# Reading a nanobody interface with a DUF5329 domain-containing protein

Target, a DUF5329 domain-containing protein: MRTQSITALVLSLASQSALASTASDVLYLIEQMNSSPCTFIRNGDEHNGQEAAAHLRRKWDYAKDDVTSTQVFIDEVASKSWFTGRAYQVVCDGQSTSSAEWLSQKLLSKPN

Starting nanobody, numbered sequentially: QLQLVESGGGLVQAGGSLRLSCTASGRTISMGWFRQGPGKEREFVASIIWLDGSAYYADSVKGRFTISRDNAKNTLYLQMNSLKSEDTAVYYCAKKNFSSIGTPDLTTDDVAVWGKGTRVTVSS

In silico complex, binder last:
């Protein structure tokens, strides 16, 4: 049994496990948005949680082959417009935060 | 990996029109067209965000060229109108790097995947 063969198998399994974990986190974050009573602001337009989640789900469908981690999803997919680069915002109880911060807080609260 | 196949190049008179096509083997976030004229470096022409059809154009082609896509056919188009001799080039279909999305002024370093190219010659 050669050391390179064992190392290659271990790396392959770890890579598959990391991608599954990322996809699980992404689906969790989309559902947090879907069920949220907050207002989601995209390019100056207001959306409810269901509309924002549906839009984010469509972005995920186009981006999933390029997303290598949950943080990359937050930073490059969920947080800003792909056309304008304009950051998304979330308004909850009259308080505005960036979508990146809002999603990061939701991720930290994800059950094990 | 994503495969890109261009077609539609040819010889056309100045003032004429030509439509380029690029068929992609899969989905992606953003694609575009670059071109390389004789003795020149490869330069940006146009790009599109696949999701909503939003487009960027190089200043030299604004108002003359239109980029579009057909989701059902996974096909990118470049409609080239009012062609000039300066438009003579090999035109390349390209998939943008993930990190370059949202960036209107692109270079070749912003491209993850290139097509083989299709030649356009504009005669005076």
């Amino acid at each position: 049994m050669r050391t390179q063969s064992i190392t290659a198998l271990v790396l392959s399994l770890a890579s598959q496990s990391a991608l599954a974990s990322t996809a699980s986190d992404v689906l969790y974050l989309i559902e947090q948005m879907n069920s949220s009573p907050c207002t989601f602001i995209r390019n100056g337009d207001e959306h409810n949680g269901q509309e924002a989640a549906a839009h984010l789900r469509r972005k995920w469908d186009y981006a999933k082959d390029d997303v290598t981690s949950t943080q990359v999803f937050i930073d490059e997919v969920a947080s800003k417009s792909w056309f304008t680069g304009r950051a998304y915002q979330v308004v909850c109880d009259g308080q505005s935060t960036s979508s990146a911060e809002w999603l990061s807080q939701k991720l930290l609260s994800k059950p094990n | 990996q994503l495969q890109l196949v261009e077609s539609g190049g040819g010889l056309v008179q100045a003032g004429g029109s030509l439509r380029l096509s690029c068929t992609a083997s899969g989905r992606t976030i953003s694609m575009g067209w670059f071109r390389q004229g004789p003795g020149k470096e490869r330069e940006f022409v146009a790009s599109i965000i696949w999701l909503d059809g939003s487009a960027y154009y190089a200043d030299s082609v604004k108002g003359r060229f239109t980029i579009s896509r057909d989701n059902a056919k996974n096909t990118l188009y470049l409609q080239m109108n009012s062609l000039k001799s300066e438009d003579t080039a090999v035109y390349y279909c390209a998939k943008k790097n993930f990190s370059s999305i949202g960036t209107p002024d692109l270079t070749t370093d912003d491209v993850a995947v290139w097509g083989k190219g299709t030649r356009v010659t504009v005669s005076s």

Every structure and outcome here is a computed prediction, with nothing measured in a laboratory.

## Around the target's W82–F83 loop

Is a variant with F98->Y and G102->E, both in the nanobody's CDR3 loop, predicted to be the better binder?

Result: No, it is predicted far worse, so the start remains the incumbent, our best design so far. F98 lies against target D66, V72, E76 and V77, while G102 makes a backbone-to-backbone hydrogen bond with target W82. The variant has no reliable pose. Glutamate may hinder the close approach that glycine allows, but either replacement could be responsible.

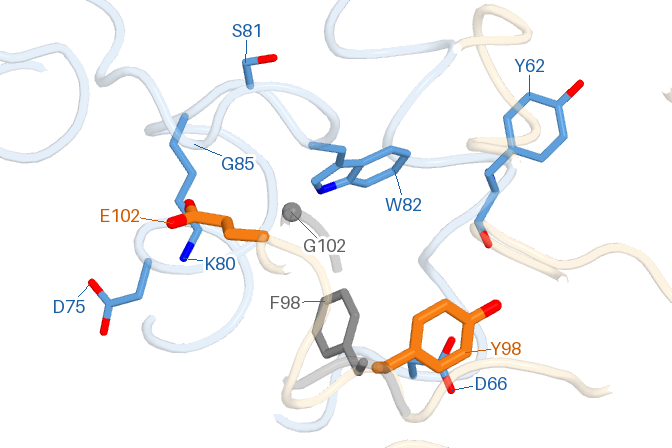
F98->Y and G102->E overlaid on the incumbent's pose near target D66 and W82, with old side chains gray, new ones orange and target residues blue. Each close-up shows one of several predicted models, with close polar atoms joined by dashes; the discussion ignores those that don't recur across predictions.

Is Y56->W, at the end of CDR2, going to make binding worse?

Result: No, predicted binding is far better, and this variant becomes the incumbent. Tyrosine rests on target F83 and hydrogen-bonds to its backbone. Tryptophan keeps only the packing, which suggests that a broader aromatic surface is worth more here than the hydrogen bond.

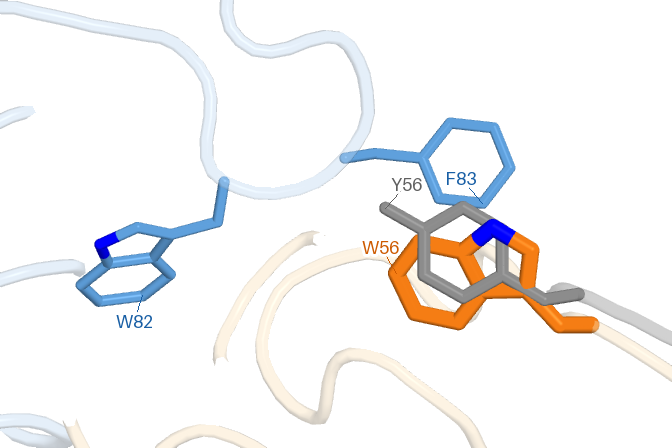
Y56->W beside target W82 and F83.

Is I101->T, in CDR3, a neutral change for binding?

Result: No, it is predicted to be strongly detrimental. Both side chains touch target W82, so the contacts alone do not explain the drop. The smaller, more polar threonine probably covers the indole ring less well.

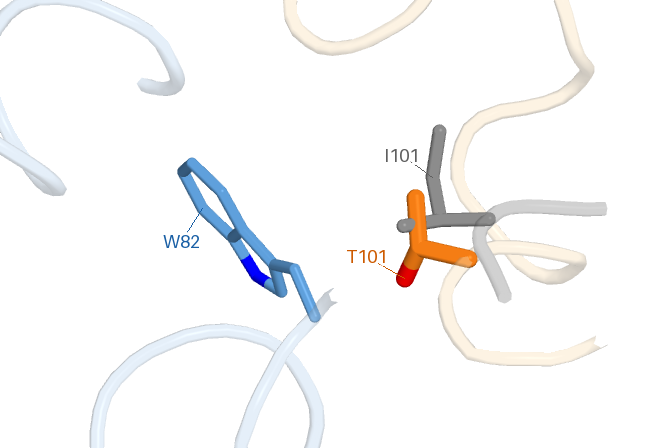
I101->T beside target W82.

Do S54->N and W56->Y together make CDR2 a better binding surface?

Result: No, the variant is predicted worse. Position 54 still touches target F83, Y56 recovers its hydrogen bond to that residue's backbone, and binder F98 gains contact with target V67. These gains apparently do not repay the loss of tryptophan, although asparagine may have an effect of its own.

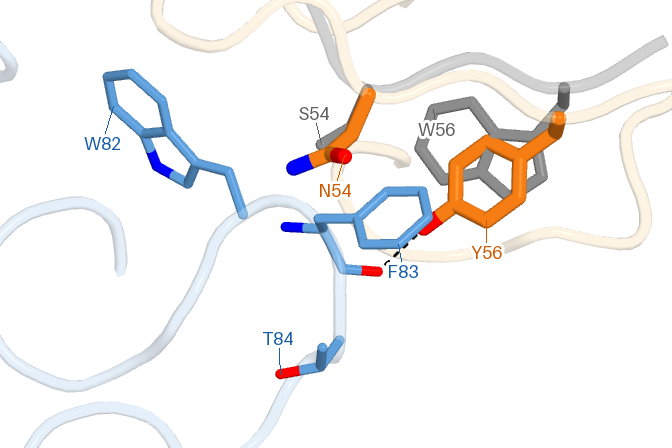
S54->N and W56->Y near target W82, F83 and T84.

Is a variant with I49->Y and W50->F, earlier in CDR2, going to bind worse?

Result: Yes, it is predicted far worse. I49 touches both W82 and F83 of the target, whereas tyrosine reaches only W82. F50 keeps the contact with target Y62, using a smaller ring. A poorer fit at either site could account for the loss.

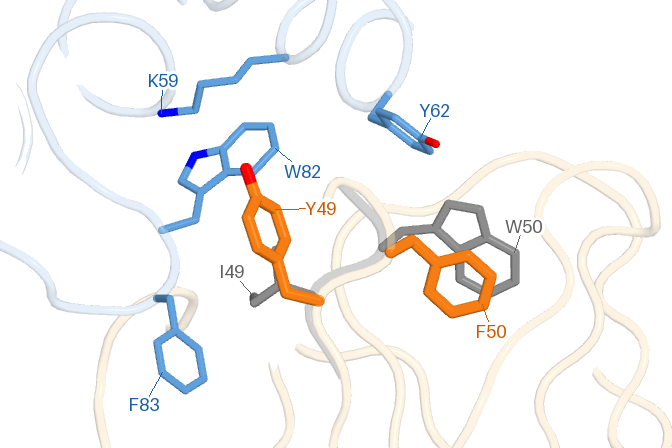
I49->Y and W50->F near target K59, Y62, W82 and F83.

Is it neutral to combine I49->T with K95->Y, at the base of CDR3?

Result: No, the computed effect is very detrimental, and the binder cannot be placed with confidence. Tyrosine lacks the charge behind lysine's salt bridge with target D66, and threonine offers target W82 and F83 less hydrocarbon than isoleucine. We cannot separate these possible costs.

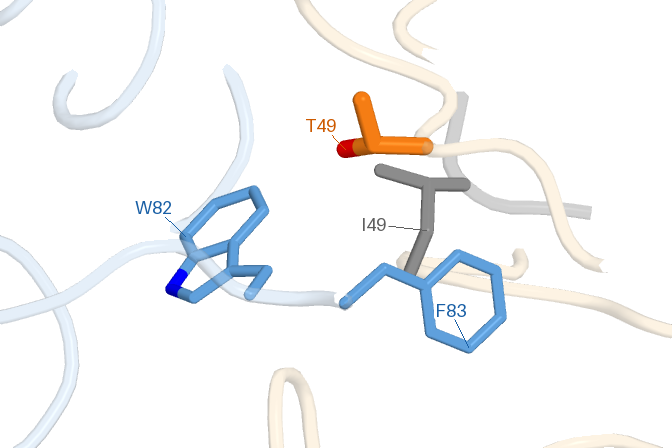
I49->T beside target W82 and F83.

## Along the target's helices

Is the L51->Q variant, with a polar amide in CDR2, predicted to be the better binder?

Result: No, it is predicted worse. Leucine lies among target R58, K59, Y62 and W82. Glutamine retains only K59 and Y62, and binder I49 also loses target F83. Despite the nearby charges, this site seems to prefer a nonpolar group, perhaps because arginine and lysine have long hydrocarbon stems.

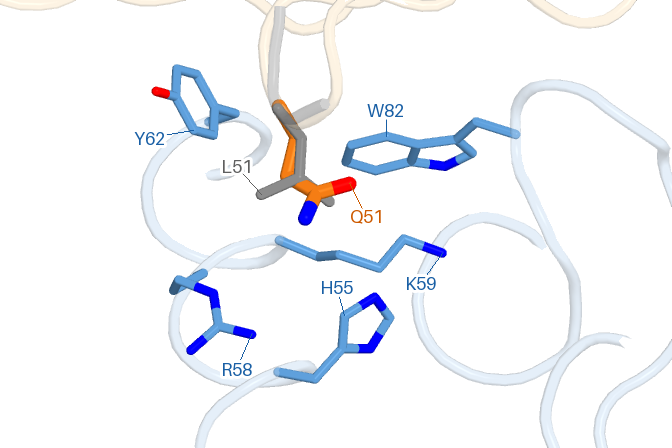
L51->Q among target H55, R58, K59, Y62 and W82.

Back in CDR3, is F98->T going to weaken binding?

Result: Yes, the modelled binding is worse. The phenyl ring spans target D66, V72, E76 and V77, but threonine touches only E76. A short polar side chain apparently leaves too much of this patch uncovered.

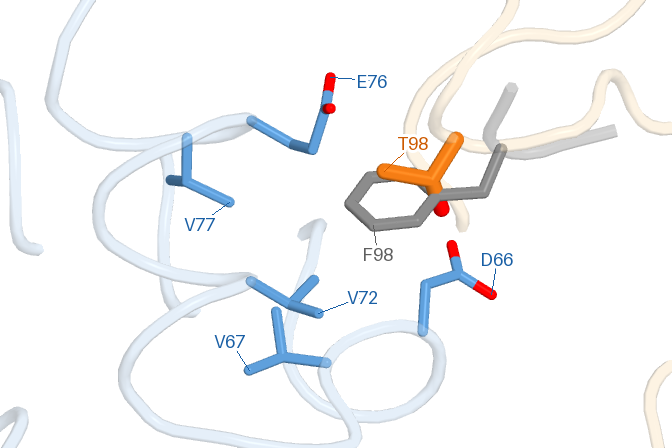
F98->T near target D66, V72, E76 and V77.

What about shrinking one side chain and enlarging the other: is L51->T with F98->W neutral?

Result: No, it is predicted to be highly detrimental, with no dependable pose. Threonine may be too short to bridge target R58 and W82 as leucine does, while tryptophan may crowd the patch around target V72 and V77. Neither is tested alone.

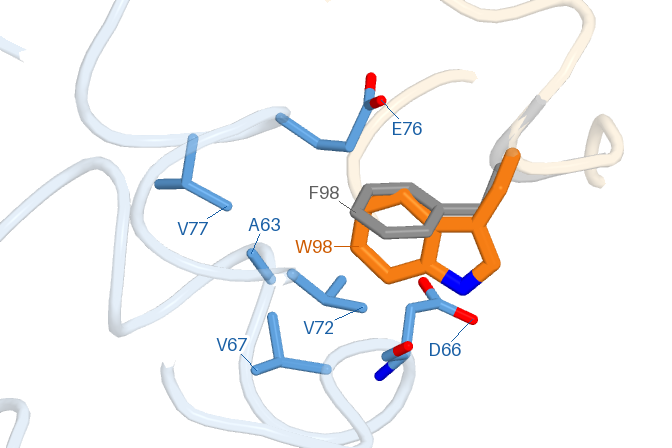
F98->W overlaid on the incumbent's pose near target D66, V72, E76 and V77.

## Where the helices and the loop meet

Do T28->V and I29->Y, in CDR1, give a better binder?

Result: No, the prediction is far worse. In the incumbent, T28 only grazes target Y62 and D66, while I29 nestles against target A63 and W82. A tyrosine ring may not fit that space, and valine removes the hydroxyl at 28. The variant's placement is too uncertain to check either idea.

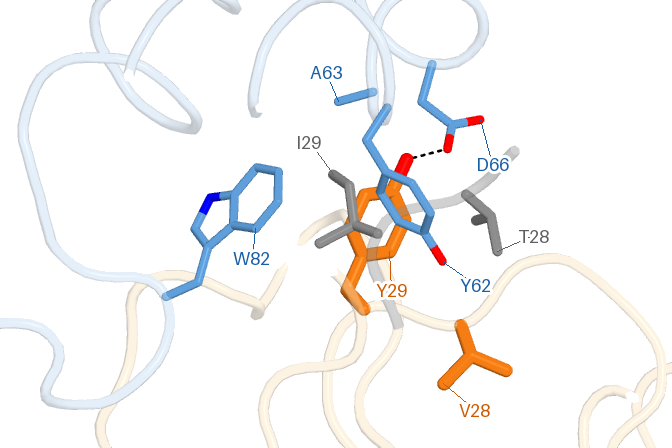
T28->V and I29->Y near target Y62, A63, D66 and W82.

Is a variant with S54->R and F98->Y going to bind the target worse?

Result: Yes, it is expected to bind far worse, and no convincing pose emerges. A long cation replaces the small serine beside target F83, and the ring facing target V72 and V77 gains a hydroxyl. Both variants containing Y98 fare badly, which casts suspicion on it, but each carries another replacement.

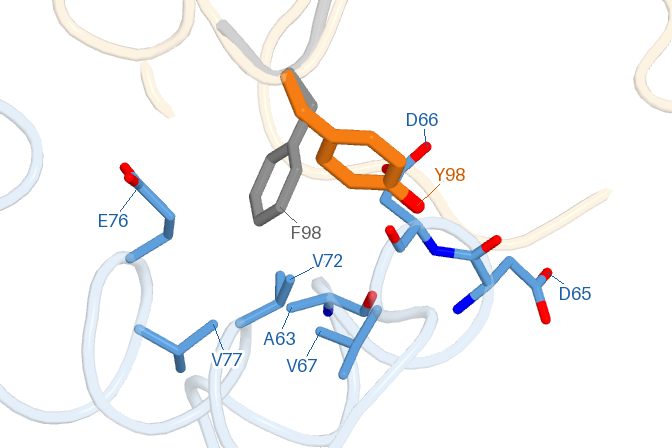
F98->Y overlaid on the incumbent's pose near target D66, V72, E76 and V77.

Is the CDR3 pair F98->P and I101->L neutral as far as binding goes?

Result: No, it is predicted to do substantial harm. Proline keeps target D66 but gives up V72, E76 and V77, and its ring may also constrain the loop. L101 still meets target W82, while binder I49 loses target F83. Reduced packing is a plausible cause, though we cannot assign it to one replacement.

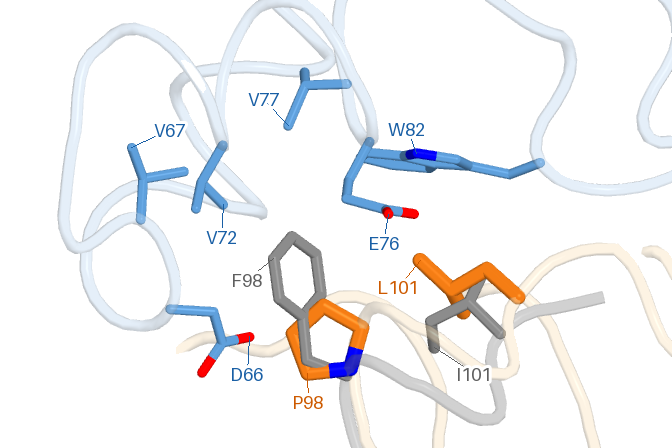
F98->P and I101->L near target D66, V72, E76, V77 and W82.

At the same positions, are F98->Q and I101->V predicted to make the better binder?

Result: No, they are predicted far worse, leaving the binding pose unresolved. Glutamine puts a flexible polar group where phenylalanine meets target V72 and V77, and valine trims a carbon from the side chain on target W82. The former is the larger chemical change, but this variant cannot apportion the loss.

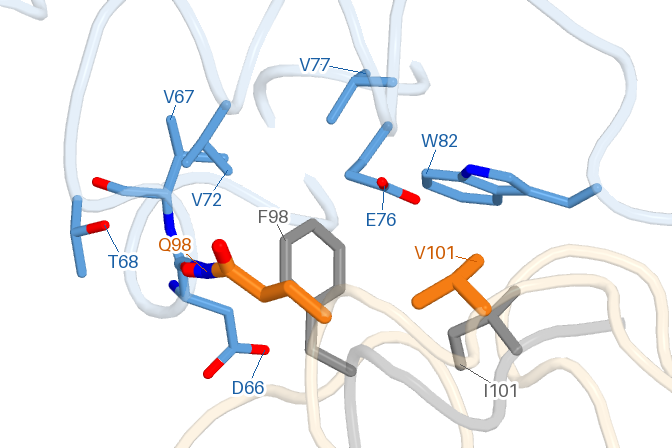
F98->Q and I101->V near target D66, V72, E76, V77 and W82.

Is L51->I, an exchange of isomers in CDR2, going to make binding worse?

Result: Yes, predicted binding is worse. Isoleucine touches target R58, K59, Y62 and W82 just as leucine does, so the contacts offer no explanation. Branching closer to the backbone may fit less comfortably. Together with the glutamine variant, this suggests that both shape and nonpolar character matter here.

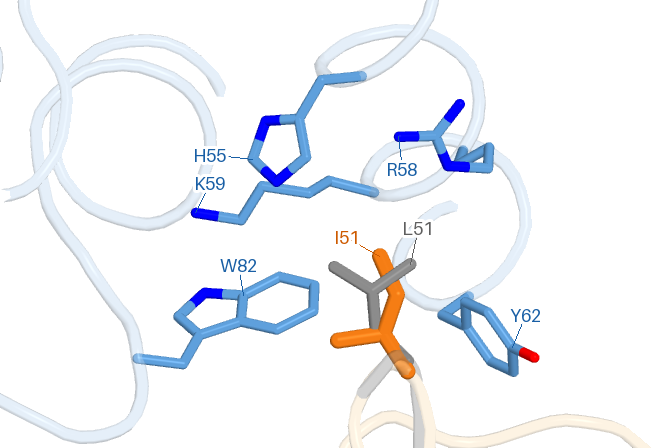
L51->I among target H55, R58, K59, Y62 and W82.

Is S54->N combined with F98->L a neutral change?

Result: No, it is predicted to be beneficial, and both replacements join W56 in the new incumbent. Asparagine stays against target F83, while leucine keeps target D66 and E76 without reaching V72 or V77. Binder T28 gains a hydrogen bond to target D66, and binder I49 loses target F83. A small shift in seating may outweigh the lost packing, but neither replacement can claim the credit alone.

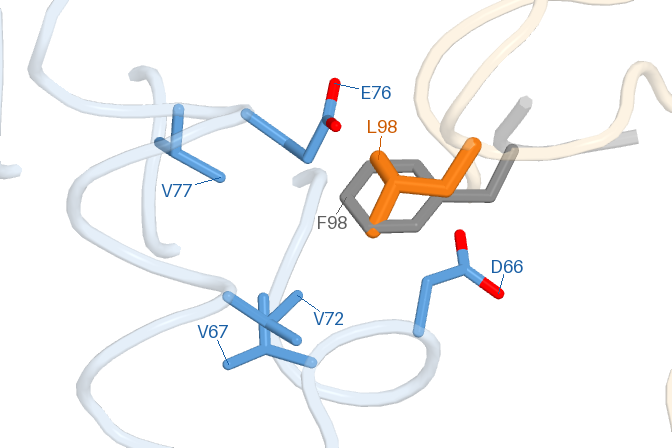
F98->L near target D66, V72, E76 and V77.

Are R27->V in CDR1 and L98->H in CDR3 going to weaken binding?

Result: Yes, the computed binding is far worse, with no trustworthy pose. R27 both lies against target Y62 and hydrogen-bonds to it, a combination that valine's short nonpolar side chain cannot supply. Histidine brings a polar ring to leucine's place beside target D66 and E76. Either could be costly.

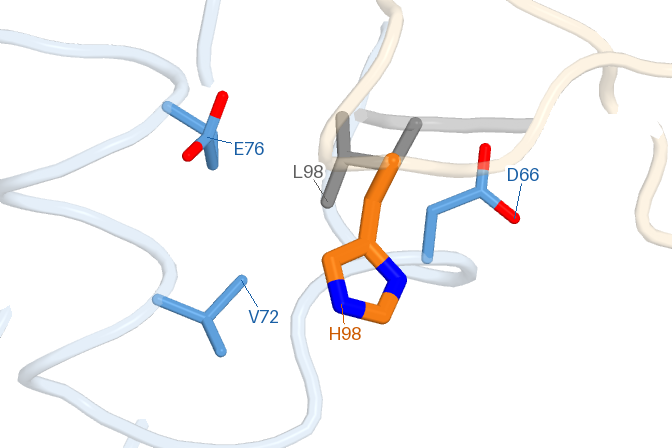
L98->H near target D66, V72 and E76.

Is it neutral to shorten isoleucines in CDR1 and CDR3, with I29->V and I101->V?

Result: No, the predicted effect is beneficial, and this variant becomes the incumbent. V29 keeps target A63 and W82 and adds Y62, V101 stays on target W82, and binder I49 regains target F83. Smaller nonpolar groups may let the loops settle more snugly, although the benefit belongs to the pair. V101 is tolerated here, which hints that Q98 is the main problem in their earlier pairing.

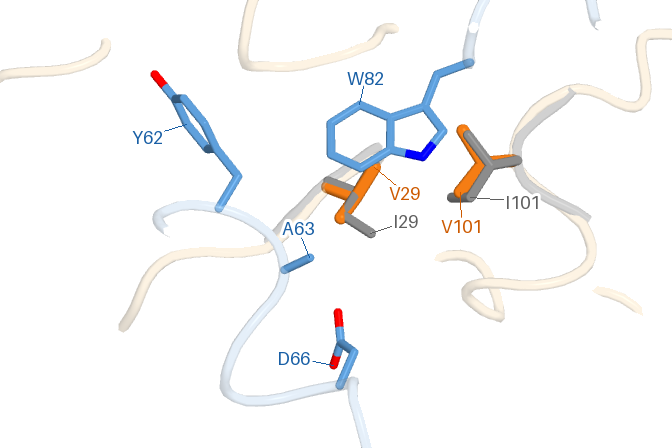
I29->V and I101->V near target Y62, A63, D66 and W82.

## The whole interface

The best design overall carries I29->V, S54->N, Y56->W, F98->L and I101->V, and is predicted to bind far better than the start, with a confidently modelled interface.

Its sequence: QLQLVESGGGLVQAGGSLRLSCTASGRTVSMGWFRQGPGKEREFVASIIWLDGNAWYADSVKGRFTISRDNAKNTLYLQMNSLKSEDTAVYYCAKKNLSSVGTPDLTTDDVAVWGKGTRVTVSS

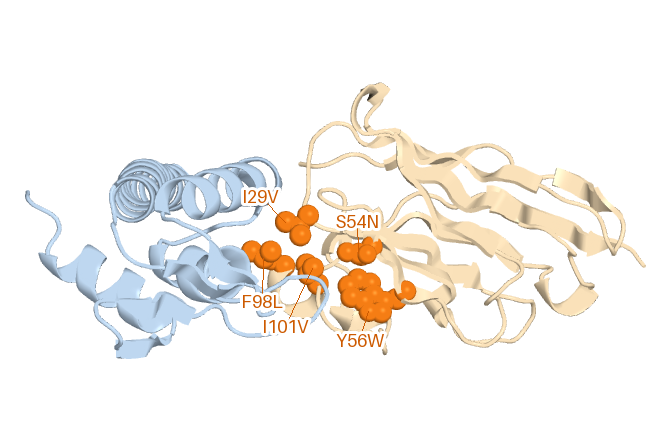
The final complex, with the target pale blue, the binder pale orange and side chains that differ from the start as orange spheres.

So what does this target want? The predictions favor nonpolar cover for its W82–F83 loop, with compact aliphatic residues at binder positions 29, 49 and 101. Tryptophan at 56, against target F83, is the clearest single gain, and a modest polar residue such as asparagine is accepted beside it at 54.

Along the helices, the favored design surrounds target Y62 with binder R27, W50 and L51, plus a hydrogen bond from framework N71. Target D66 takes a salt bridge from binder K95 and a hydrogen bond from binder T28. Binder position 98 does best with a hydrophobic side chain, either phenylalanine or, alongside N54, leucine.

The predictions disfavor threonine at 98 or 101, and glutamine or isoleucine at 51. On the weaker evidence of paired replacements, they also discourage tyrosine at 29 or 49, larger or more polar rings at 98, and giving up the binder's R27, K95 or G102.